# Substitutions in a nanobody against a dinitrogenase cofactor biosynthesis protein

The target was a dinitrogenase iron-molybdenum cofactor biosynthesis domain-containing protein from Anaerotignum.

Target sequence: MRLALLGGFLVRVAIPTRDGRIESVFSRAEEFTIYDVEIELVKSKVTAPLGGRELGSFLMEEAINVVICGKIRSGTRNIMRVKRVELLYGVTGNADDIMIRYLSGERLGNVDENAFWSNDGEGLE

Starting nanobody, numbered sequentially along the chain: QVQLVESGGGLVQAGGSLRLSCAASGYTSSIKAMGWFRQAPGKEREGVAAMKVRGGATLYADSVKGRFTISRDKGKNTVYLQMDSLKPEDTATYYCAASRSYLWLLRYDHWGQGTQVTVSS

Predicted starting complex, target first:
């Protein structure tokens, strides 16, 4: 049972990492650091291997709501869109520092869209 | 300023369905997400479902997954919550909310006045 908070949800953020740093090329990812976030606070942090799983299965099985990553191909970005997972890409640095920036409300990654109430820009490039 | 107006609440028997609507008006260009929250008497408000305006990312509370579906009209400032297989524990005031923040999963800035949903056994 998720803890109900003022206006809140429990959110799981996945960052593909190696030694605590973001894996610069998504396709090279072998494991993810997964952050449980509640009321803008990281409540727990685990590293989970992708293993032999397909990305879509990983996202569903780990209940991922957000992926923050570096370079990623359009075909893989489309999987995030289909699975309704938010994607922030083109991001670099230490994963814990990236989470601090994310939780501060900073715009991370690609910023090319201001379309509002449109179905056209479903996160595709 | 953004104004959010909920509708579609009511009384329904357990196992039934309701569809809530939320119309946003005013300055909506900077809204990044809309969602639904609920509060039962004596309990804290909790998130139910939310969706990003762009890209279509969604979030559901575990207690409603598979039963509730959030959606929106293409090109409209309206979001919906389809509630199926309703249970007495879903009884609450349901609030529409909107976020202008990139933290759309966590931070909501604007709230409607709420619509009552009552599920009888």
């Amino acid at each position: 049972m998720r803890l109900a908070l003022l206006g809140g949800f429990l959110v799981r953020v996945a960052i593909p990492t190696r030694d605590g740093r973001i894996e610069s090329v998504f396709s090279r990812a072998e494991e993810f650091t997964i952050y449980d976030v509640e009321i803008e606070l990281v409540k727990s942090k685990v590293t989970a291997p992708l293993g032999g799983r397909e990305l879509g299965s990983f996202l569903m099985e780990e209940a991922i709501n957000v992926v923050i990553c570096g370079k990623i191909r359009s075909g893989t970005r489309n999987i995030m869109r289909v699975k309704r997972v938010e994607l922030l890409y083109g991001v670099t640095g230490n994963a814990d520092d990236i989470m601090i920036r994310y939780l501060s409300g900073e715009r991370l990654g690609n910023v090319d869209e201001n379309a509002f109430w449109s179905n056209d820009g479903e996160g595709l490039e | 300023q953004v104004q959010l107006v909920e509708s579609g609440g009511g009384l329904v028997q357990a196992g039934g369905s309701l569809r809530l609507s939320c119309a946003a008006s005013g300055y909506t260009s900077s809204i990044k997400a809309m969602g639904w929250f609920r509060q039962a008497p004596g309990k804290e408000r909790e998130g139910v479902a939310a969706m990003k305006v762009r890209g279509g990312a969604t979030l559901y509370a575990d207690s409603v997954k598979g039963r509730f579906t959030i959606s929106r009209d293409k090109g409209k400032n309206t979001v919906y919550l389809q509630m199926d297989s309703l249970k007495p524990e879903d009884t609450a005031t349901y609030y529409c909310a909107a976020s202008r923040s990139y933290l759309w999963l966590l931070r909501y800035d604007h709230w409607g006045q709420g619509t009552q949903v009552t599920v009888s056994s």

Every structure and outcome below is a computed prediction, not a laboratory measurement.

## 1. L59M and Y102I

In the binder, L59 of CDR2 lay against target F9 and N65, and Y102 of CDR3 against target R107. Our calculations indicated that substituting both disfavored complex formation, so the starting design remained the incumbent.

M59 kept the same partners, but I102 met target G105 instead of R107, and binder R54 left target E113. Losing an aromatic ring beside arginine may have mattered, though neither substitution was tested alone.

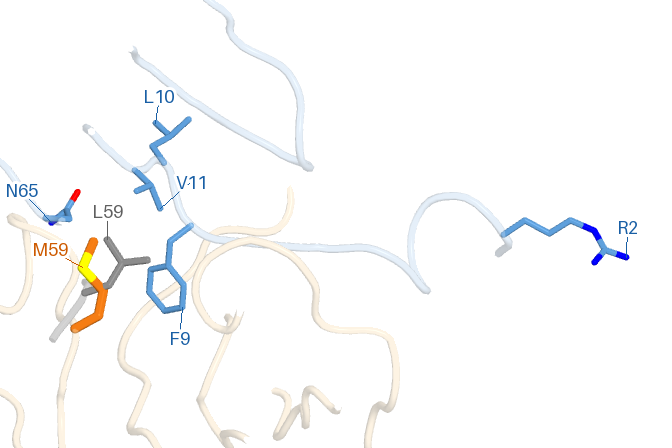
L59M near target F9, V11 and N65, with the old side chain gray, the new one orange and target residues blue. In every panel, a dashed line is a polar contact in that particular model; some don't hold up in repeat predictions, and the text doesn't count them.

## 2. L106Y

Binder L106, in CDR3, rested on target V11, V37 and E40. When introduced into this binder, L106Y improved predicted binding, and the mutant became the incumbent.

Tyrosine kept those neighbors and also reached target Y102 and L103, while the binder shifted and its R54 lost target E113. The larger ring probably covered more of this mostly hydrophobic patch.

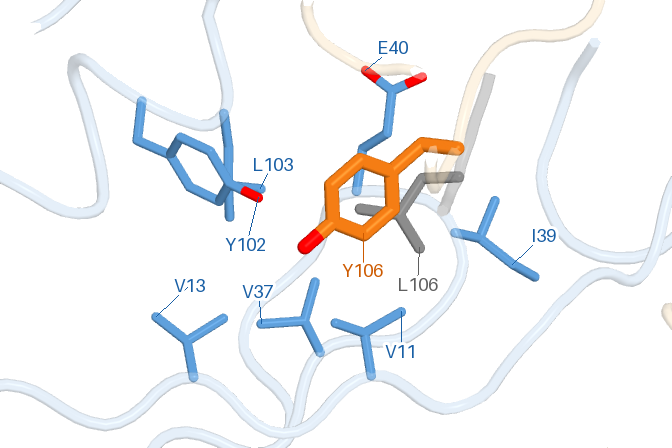
L106Y with target V11, V37, E40, Y102 and L103.

## 3. V53I and L103I

Binder V53, in CDR2, only grazed target D120, while binder L103, in CDR3, contacted target Y102, L103 and G105. The two substitutions left the modelled hold on the target much looser than the incumbent's, and were dropped.

I53 found no stable partner, and I103 retained only G105. The binder moved, separating its K52 from target E86 and its Y106 from target Y102. Isoleucine branches closer to the backbone than leucine and may have fitted poorly at 103, but V53I could share the blame.

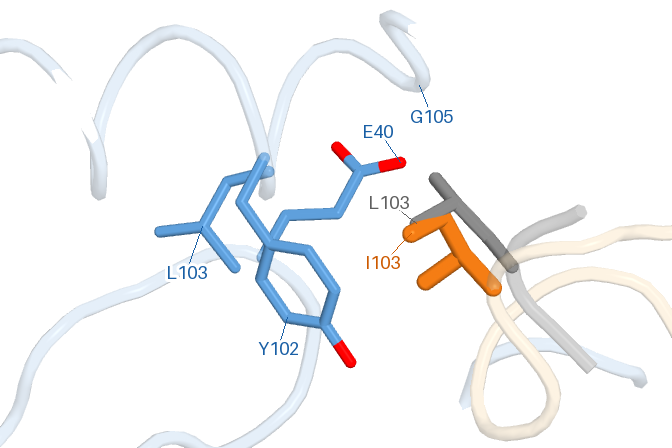
L103I beside target E40, Y102, L103 and G105.

## 4. G55T and G56I

These CDR2 glycines formed hydrogen bonds through their backbones, G55 to the backbone of target N114 and G56 to target R84. In the prediction, replacing both seemed to diminish affinity sharply, and the incumbent stayed.

T55 touched target E113 in place of the N114 bond, while I56 kept the R84 bond and added target R81. Glycine permits backbone angles that β-branched residues resist, so loop strain could explain the altered docking.

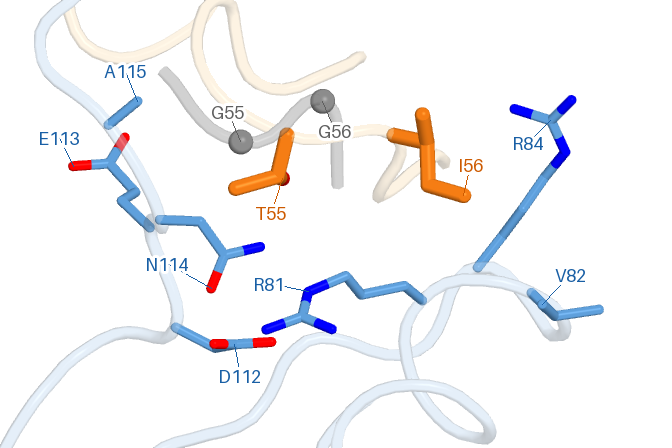
G55T and G56I near target R81, R84, E113 and N114.

## 5. G56I and L105H

Binder G56 bonded to target R84, and L105 of CDR3 sat on target V11. For the double mutant, predicted affinity fell far below the incumbent's, and it was discarded.

I56 again kept R84 and touched R81. H105 left V11 for target V37, I39, Y102 and L103, with a backbone bond to I39. The repositioned binder gained contacts from W104 to target V11 and Y108 to target F9, but lost those from G47 to target G8, K52 to target E86 and Y106 to target V11. The new contacts apparently did not repay the rearrangement, whichever substitution drove it.

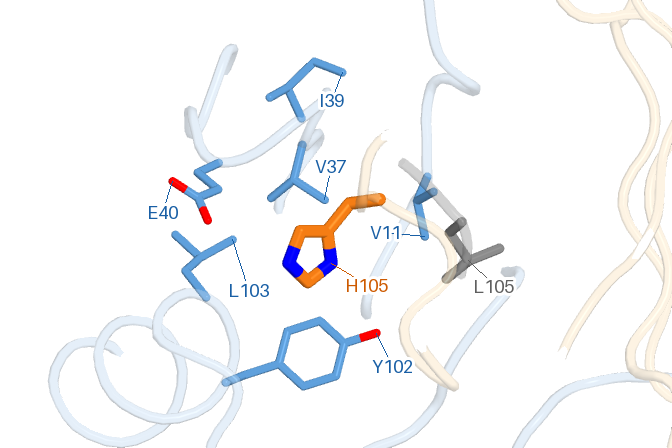
L105H near target V11, V37, I39, Y102 and L103, with the old binder laid onto the new pose.

## 6. L105Y

Here binder L105, the neighbor of target V11, was changed alone. Our calculations indicated that L105Y disfavored complex formation, leaving the incumbent in place.

Tyrosine kept V11, reached target V66 and E86, and hydrogen-bonded to E86. However, the binder shifted and its L59 lost target N65. A larger, more polar side chain probably could not fit here without disturbing its surroundings.

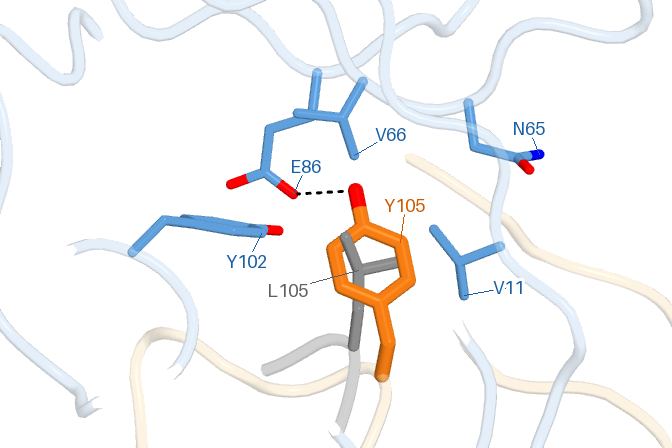
L105Y with target V11, V66 and E86.

## 7. R100E

Binder R100, in CDR3, had no consistent partner on the target. When introduced, R100E had essentially no effect on predicted binding, and it was not adopted.

Glutamate found no lasting contact either, although the docking changed. Even a charge reversal was tolerated, presumably because this side chain lay outside the interface.

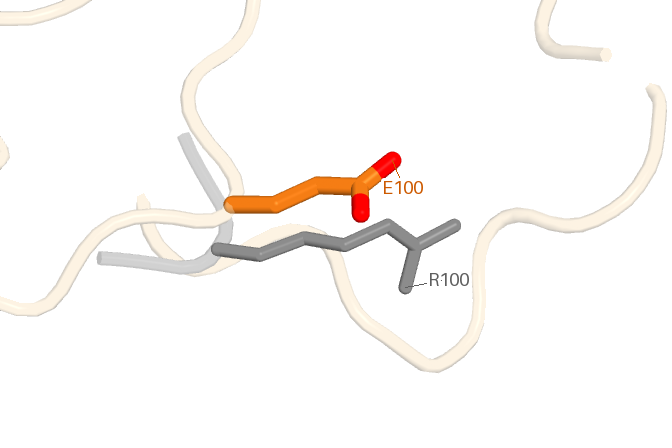
R100E, with no target residue close enough to be drawn.

## 8. V53L and R54I

In CDR2, V53 brushed target D120 and R54 brushed target E113. This pair of substitutions left the predicted hold far looser than the incumbent's, and neither was kept.

The mutant could not be placed reliably on the target, so no contacts could explain the result. Removing a positive charge near an acidic stretch of the target was one possible cause.

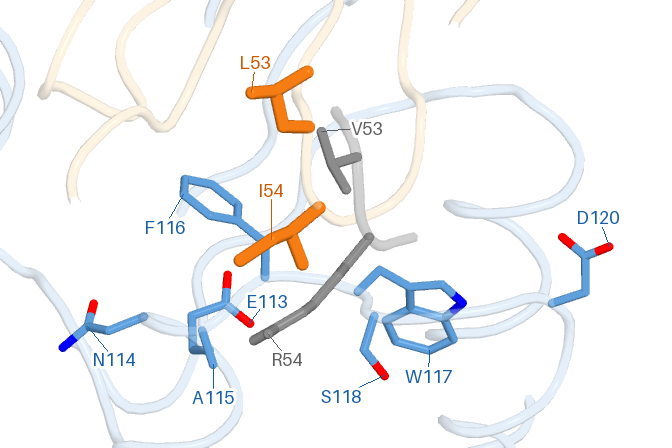
V53L and R54I near target E113, W117 and D120.

## 9. K52N and L59I

Binder K52, in CDR2, lay against target E86 and formed a salt bridge with it, while L59 contacted target F9 and N65. Together the substitutions seemed to enhance computed affinity greatly, and this mutant became the incumbent, with Y106 retained.

N52 hydrogen-bonded to E86, and I59 added target V11 to the leucine's partners. Binder M34 and V53 reached target W117 and binder A57 reached target V85, although the backbone bond from binder G47 to target G8 disappeared. A shorter polar residue and a reshaped hydrophobic one may have seated CDR2 more snugly, but their contributions were not separated.

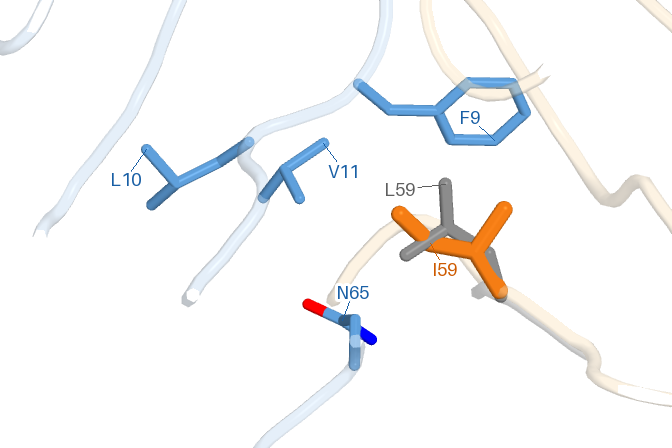
L59I with target F9, L10, V11 and N65.

## 10. A50V

The small methyl group of binder A50, in CDR2, touched target F9. For the A50V mutant, predicted affinity fell steeply relative to the incumbent, so alanine stayed.

Valine still touched F9, but binder F37 no longer did. As the binder moved, its Y106 lost both packing and a hydrogen bond with target Y102, while its L103 gained target E40. The extra bulk probably crowded the space that held the F9 ring.

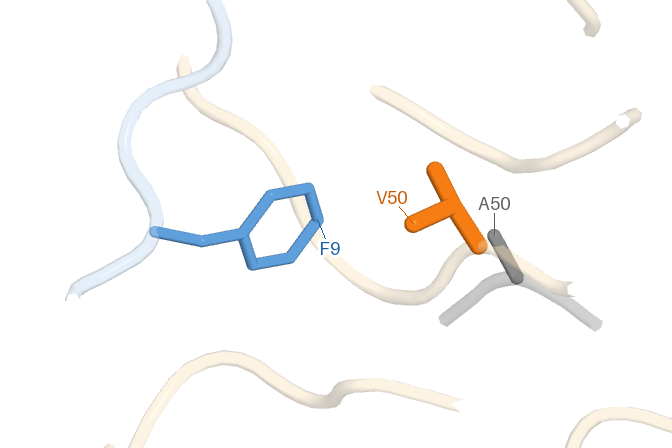
A50V beside target F9.

## 11. G55T

In the incumbent, binder G55 made only glancing contact with target R81. Our calculations indicated that G55T alone strongly disfavored complex formation, and it was rejected.

No dependable binding arrangement emerged. Together with mutant 4, this suggested that glycine mattered here for the shape of the loop more than for its contacts.

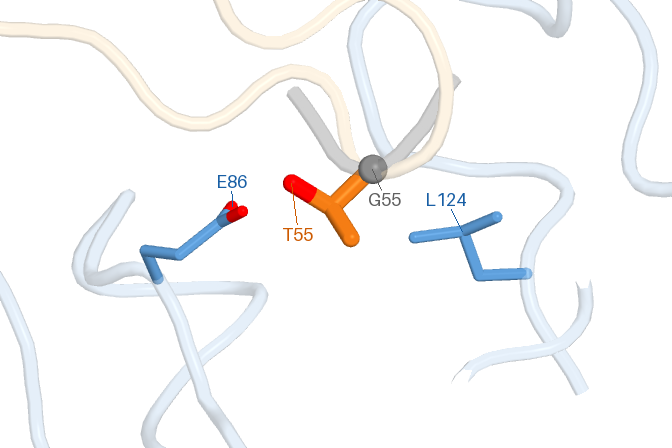
G55T laid onto the earlier design's pose, with target E86 and L124.

## 12. R107K

Binder R107, in CDR3, lay against target E40 and formed a salt bridge with it. When introduced, R107K impaired predicted binding, and arginine was retained.

Lysine preserved both interactions, while binder M34 and N77 lost target W117. Arginine's broad guanidinium group may have engaged this site better, but the local contacts did not explain the decline.

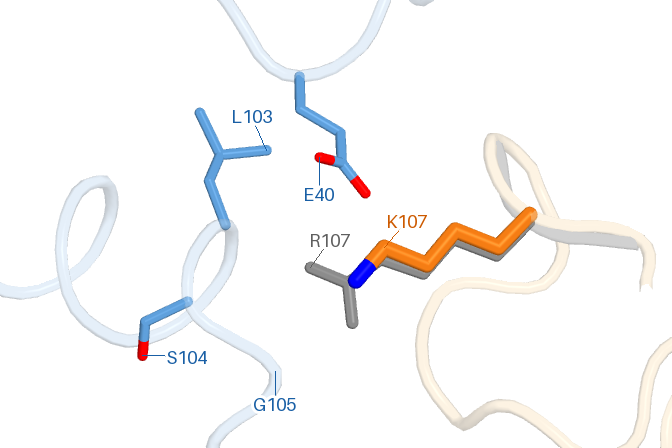
R107K near target E40, L103 and S104.

## 13. Y102F and L105K

In CDR3, binder Y102 rested on target R107 and binder L105 on target V11. These substitutions left the modelled hold much looser than the incumbent's, and both were abandoned.

F102 kept target R107. K105 touched target V11, N65 and V66, bonded to the F9 backbone and formed a salt bridge with E86. The binder shifted, bringing its F37 onto target G7 and G8 and its K74 onto target D120, but its N52 lost target E86 and its A57 lost target V85. Lysine may have competed with N52 for E86, though Y102F could not be excluded as a cause.

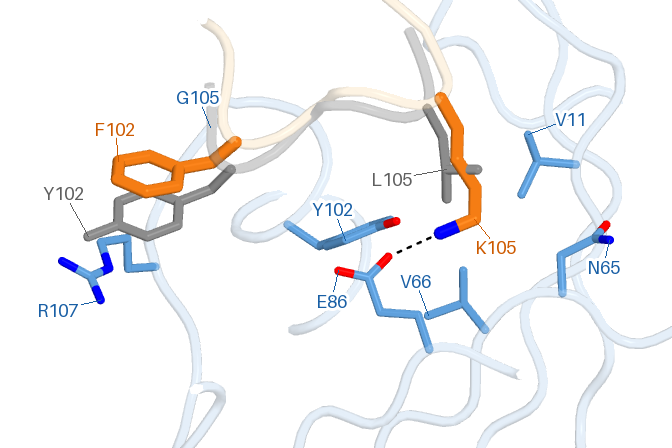
L105K and Y102F with target V11, N65, V66, E86 and R107.

## 14. V53W and Y106L

Binder V53 contacted target W117. Binder Y106 covered target V11, V37, E40, Y102 and L103, and hydrogen-bonded to that Y102. In the prediction, the pair of substitutions seemed to diminish affinity, so the incumbent stood.

W53 scarcely reached W117, and L106 kept only V11, V37 and E40. In the altered docking, binder M34 and N77 lost W117, binder L103 exchanged target G105 for E40, and the G47 bond to target G8 returned. Either an ill-fitting tryptophan or the smaller residue at 106 could have been responsible.

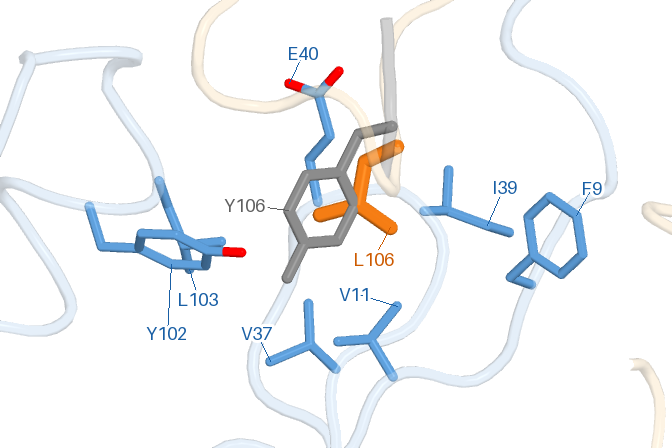
Y106L near target V11, V37, E40, Y102 and L103.

## 15. G56I

Binder G56, whose backbone bonded to target R84, was now substituted alone. For the G56I mutant, predicted affinity fell far below the incumbent's, and glycine stayed.

Isoleucine touched target R81 and F116, but the binder shifted and the R84 bond was gone. Mutants 4 and 5 had kept that bond and still fared poorly, so bulk or backbone strain was the likelier common cause.

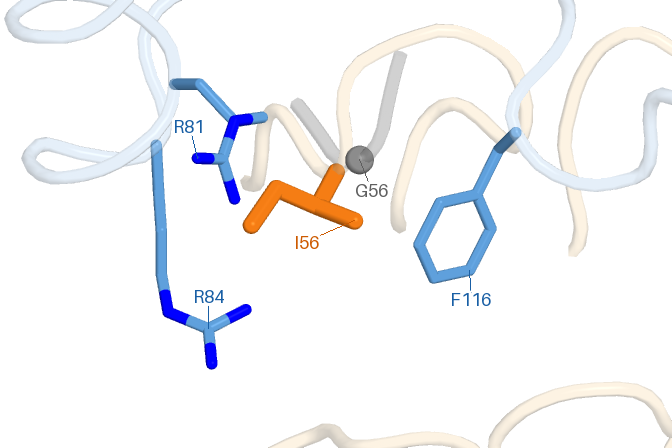
G56I with target R81, R84 and F116.

## 16. R54E and I59Y

In CDR2, R54 touched target A115, and I59 sat among target F9, V11 and N65. Our calculations indicated that the two substitutions strongly disfavored complex formation, and neither was carried forward.

The prediction gave no trustworthy placement for this mutant. Glutamate might have been repelled by target D112 and E113, or tyrosine might have been too large beside F9, but both ideas remained conjecture.

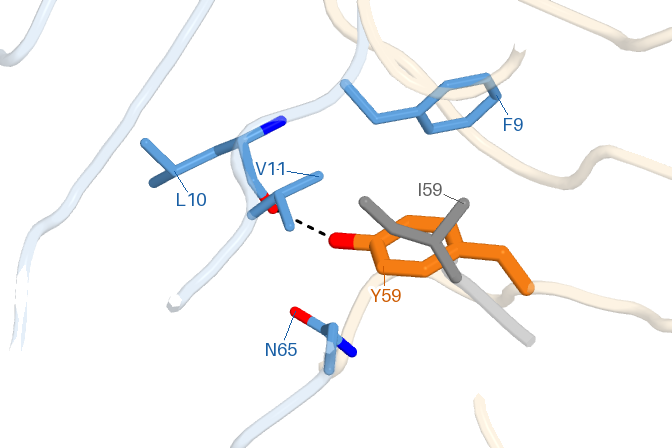
I59Y near target F9, L10, V11 and N65.

## 17. T58I and Y106L

Binder T58, in CDR2, lay against target R84 and shared a backbone hydrogen bond with it. Binder Y106 spanned target V11, V37, E40, Y102 and L103. When introduced together, the substitutions improved predicted binding, and the mutant became the incumbent.

I58 kept both interactions with R84, while L106 gave up target Y102 and L103. Binder G47 regained its bond to target G8 and binder L103 reached target E40, although binder M34, V53 and N77 lost target W117. Isoleucine may have suited the aliphatic stem of R84. Since Y106L also appeared in mutant 14, its partner substitution evidently mattered, but T58I was never tested alone.

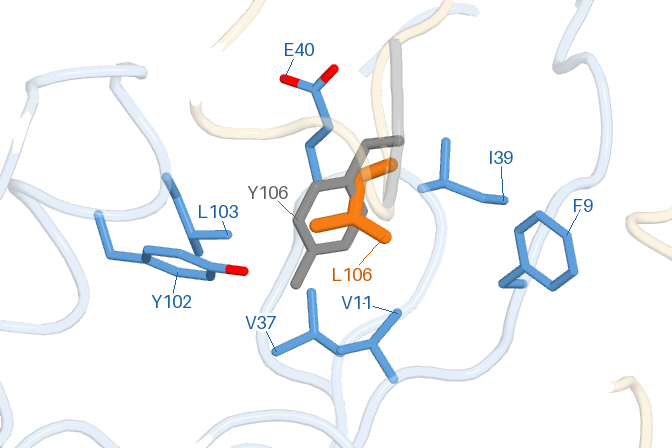
Y106L with target V11, V37, E40, Y102 and L103.

## What the predictions favored

Mutant 17 was the best design overall, with a confidently modelled interface and far better predicted binding than the start. It carried K52N, T58I and L59I, with position 106 back at leucine.

Final sequence: QVQLVESGGGLVQAGGSLRLSCAASGYTSSIKAMGWFRQAPGKEREGVAAMNVRGGAIIYADSVKGRFTISRDKGKNTVYLQMDSLKPEDTATYYCAASRSYLWLLRYDHWGQGTQVTVSS

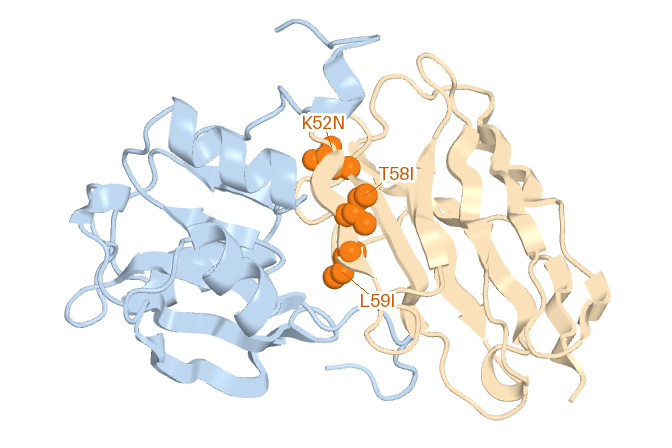
The whole final complex, with the target pale blue, the binder pale orange and side chains that differ from the start as orange spheres.

Around target F9, the predictions favored close hydrophobic packing from binder F37, a small A50 and I59, beside backbone bonds from binder R45 and G47 to target G7 and G8. At target E86 they favored hydrogen bonds from binder N52 and W104. Target R84 was held by the backbones of binder G56 and I58 and by the isoleucine side chain. Support for N52, I58 and I59 came only from paired substitutions.

In CDR3, the predictions favored leucine at 105 against target V11, and leucine or tyrosine at 106 over target V11 and V37, depending on the other substitutions. Arginine was preferred to lysine at binder 107, opposite target E40. Binder Y102 and L103 remained against target R107 and the target's Y102 and L103, respectively, while the charge at binder 100 mattered little.

The changes to avoid were added bulk at binder 50, branched residues in place of G55 or G56, and larger polar residues at 105. Replacing binder V53 or R54 also fared poorly, though only in combinations. New contacts often accompanied weaker predicted binding when they displaced existing ones, so the predictions favored side chains that fitted the established interface.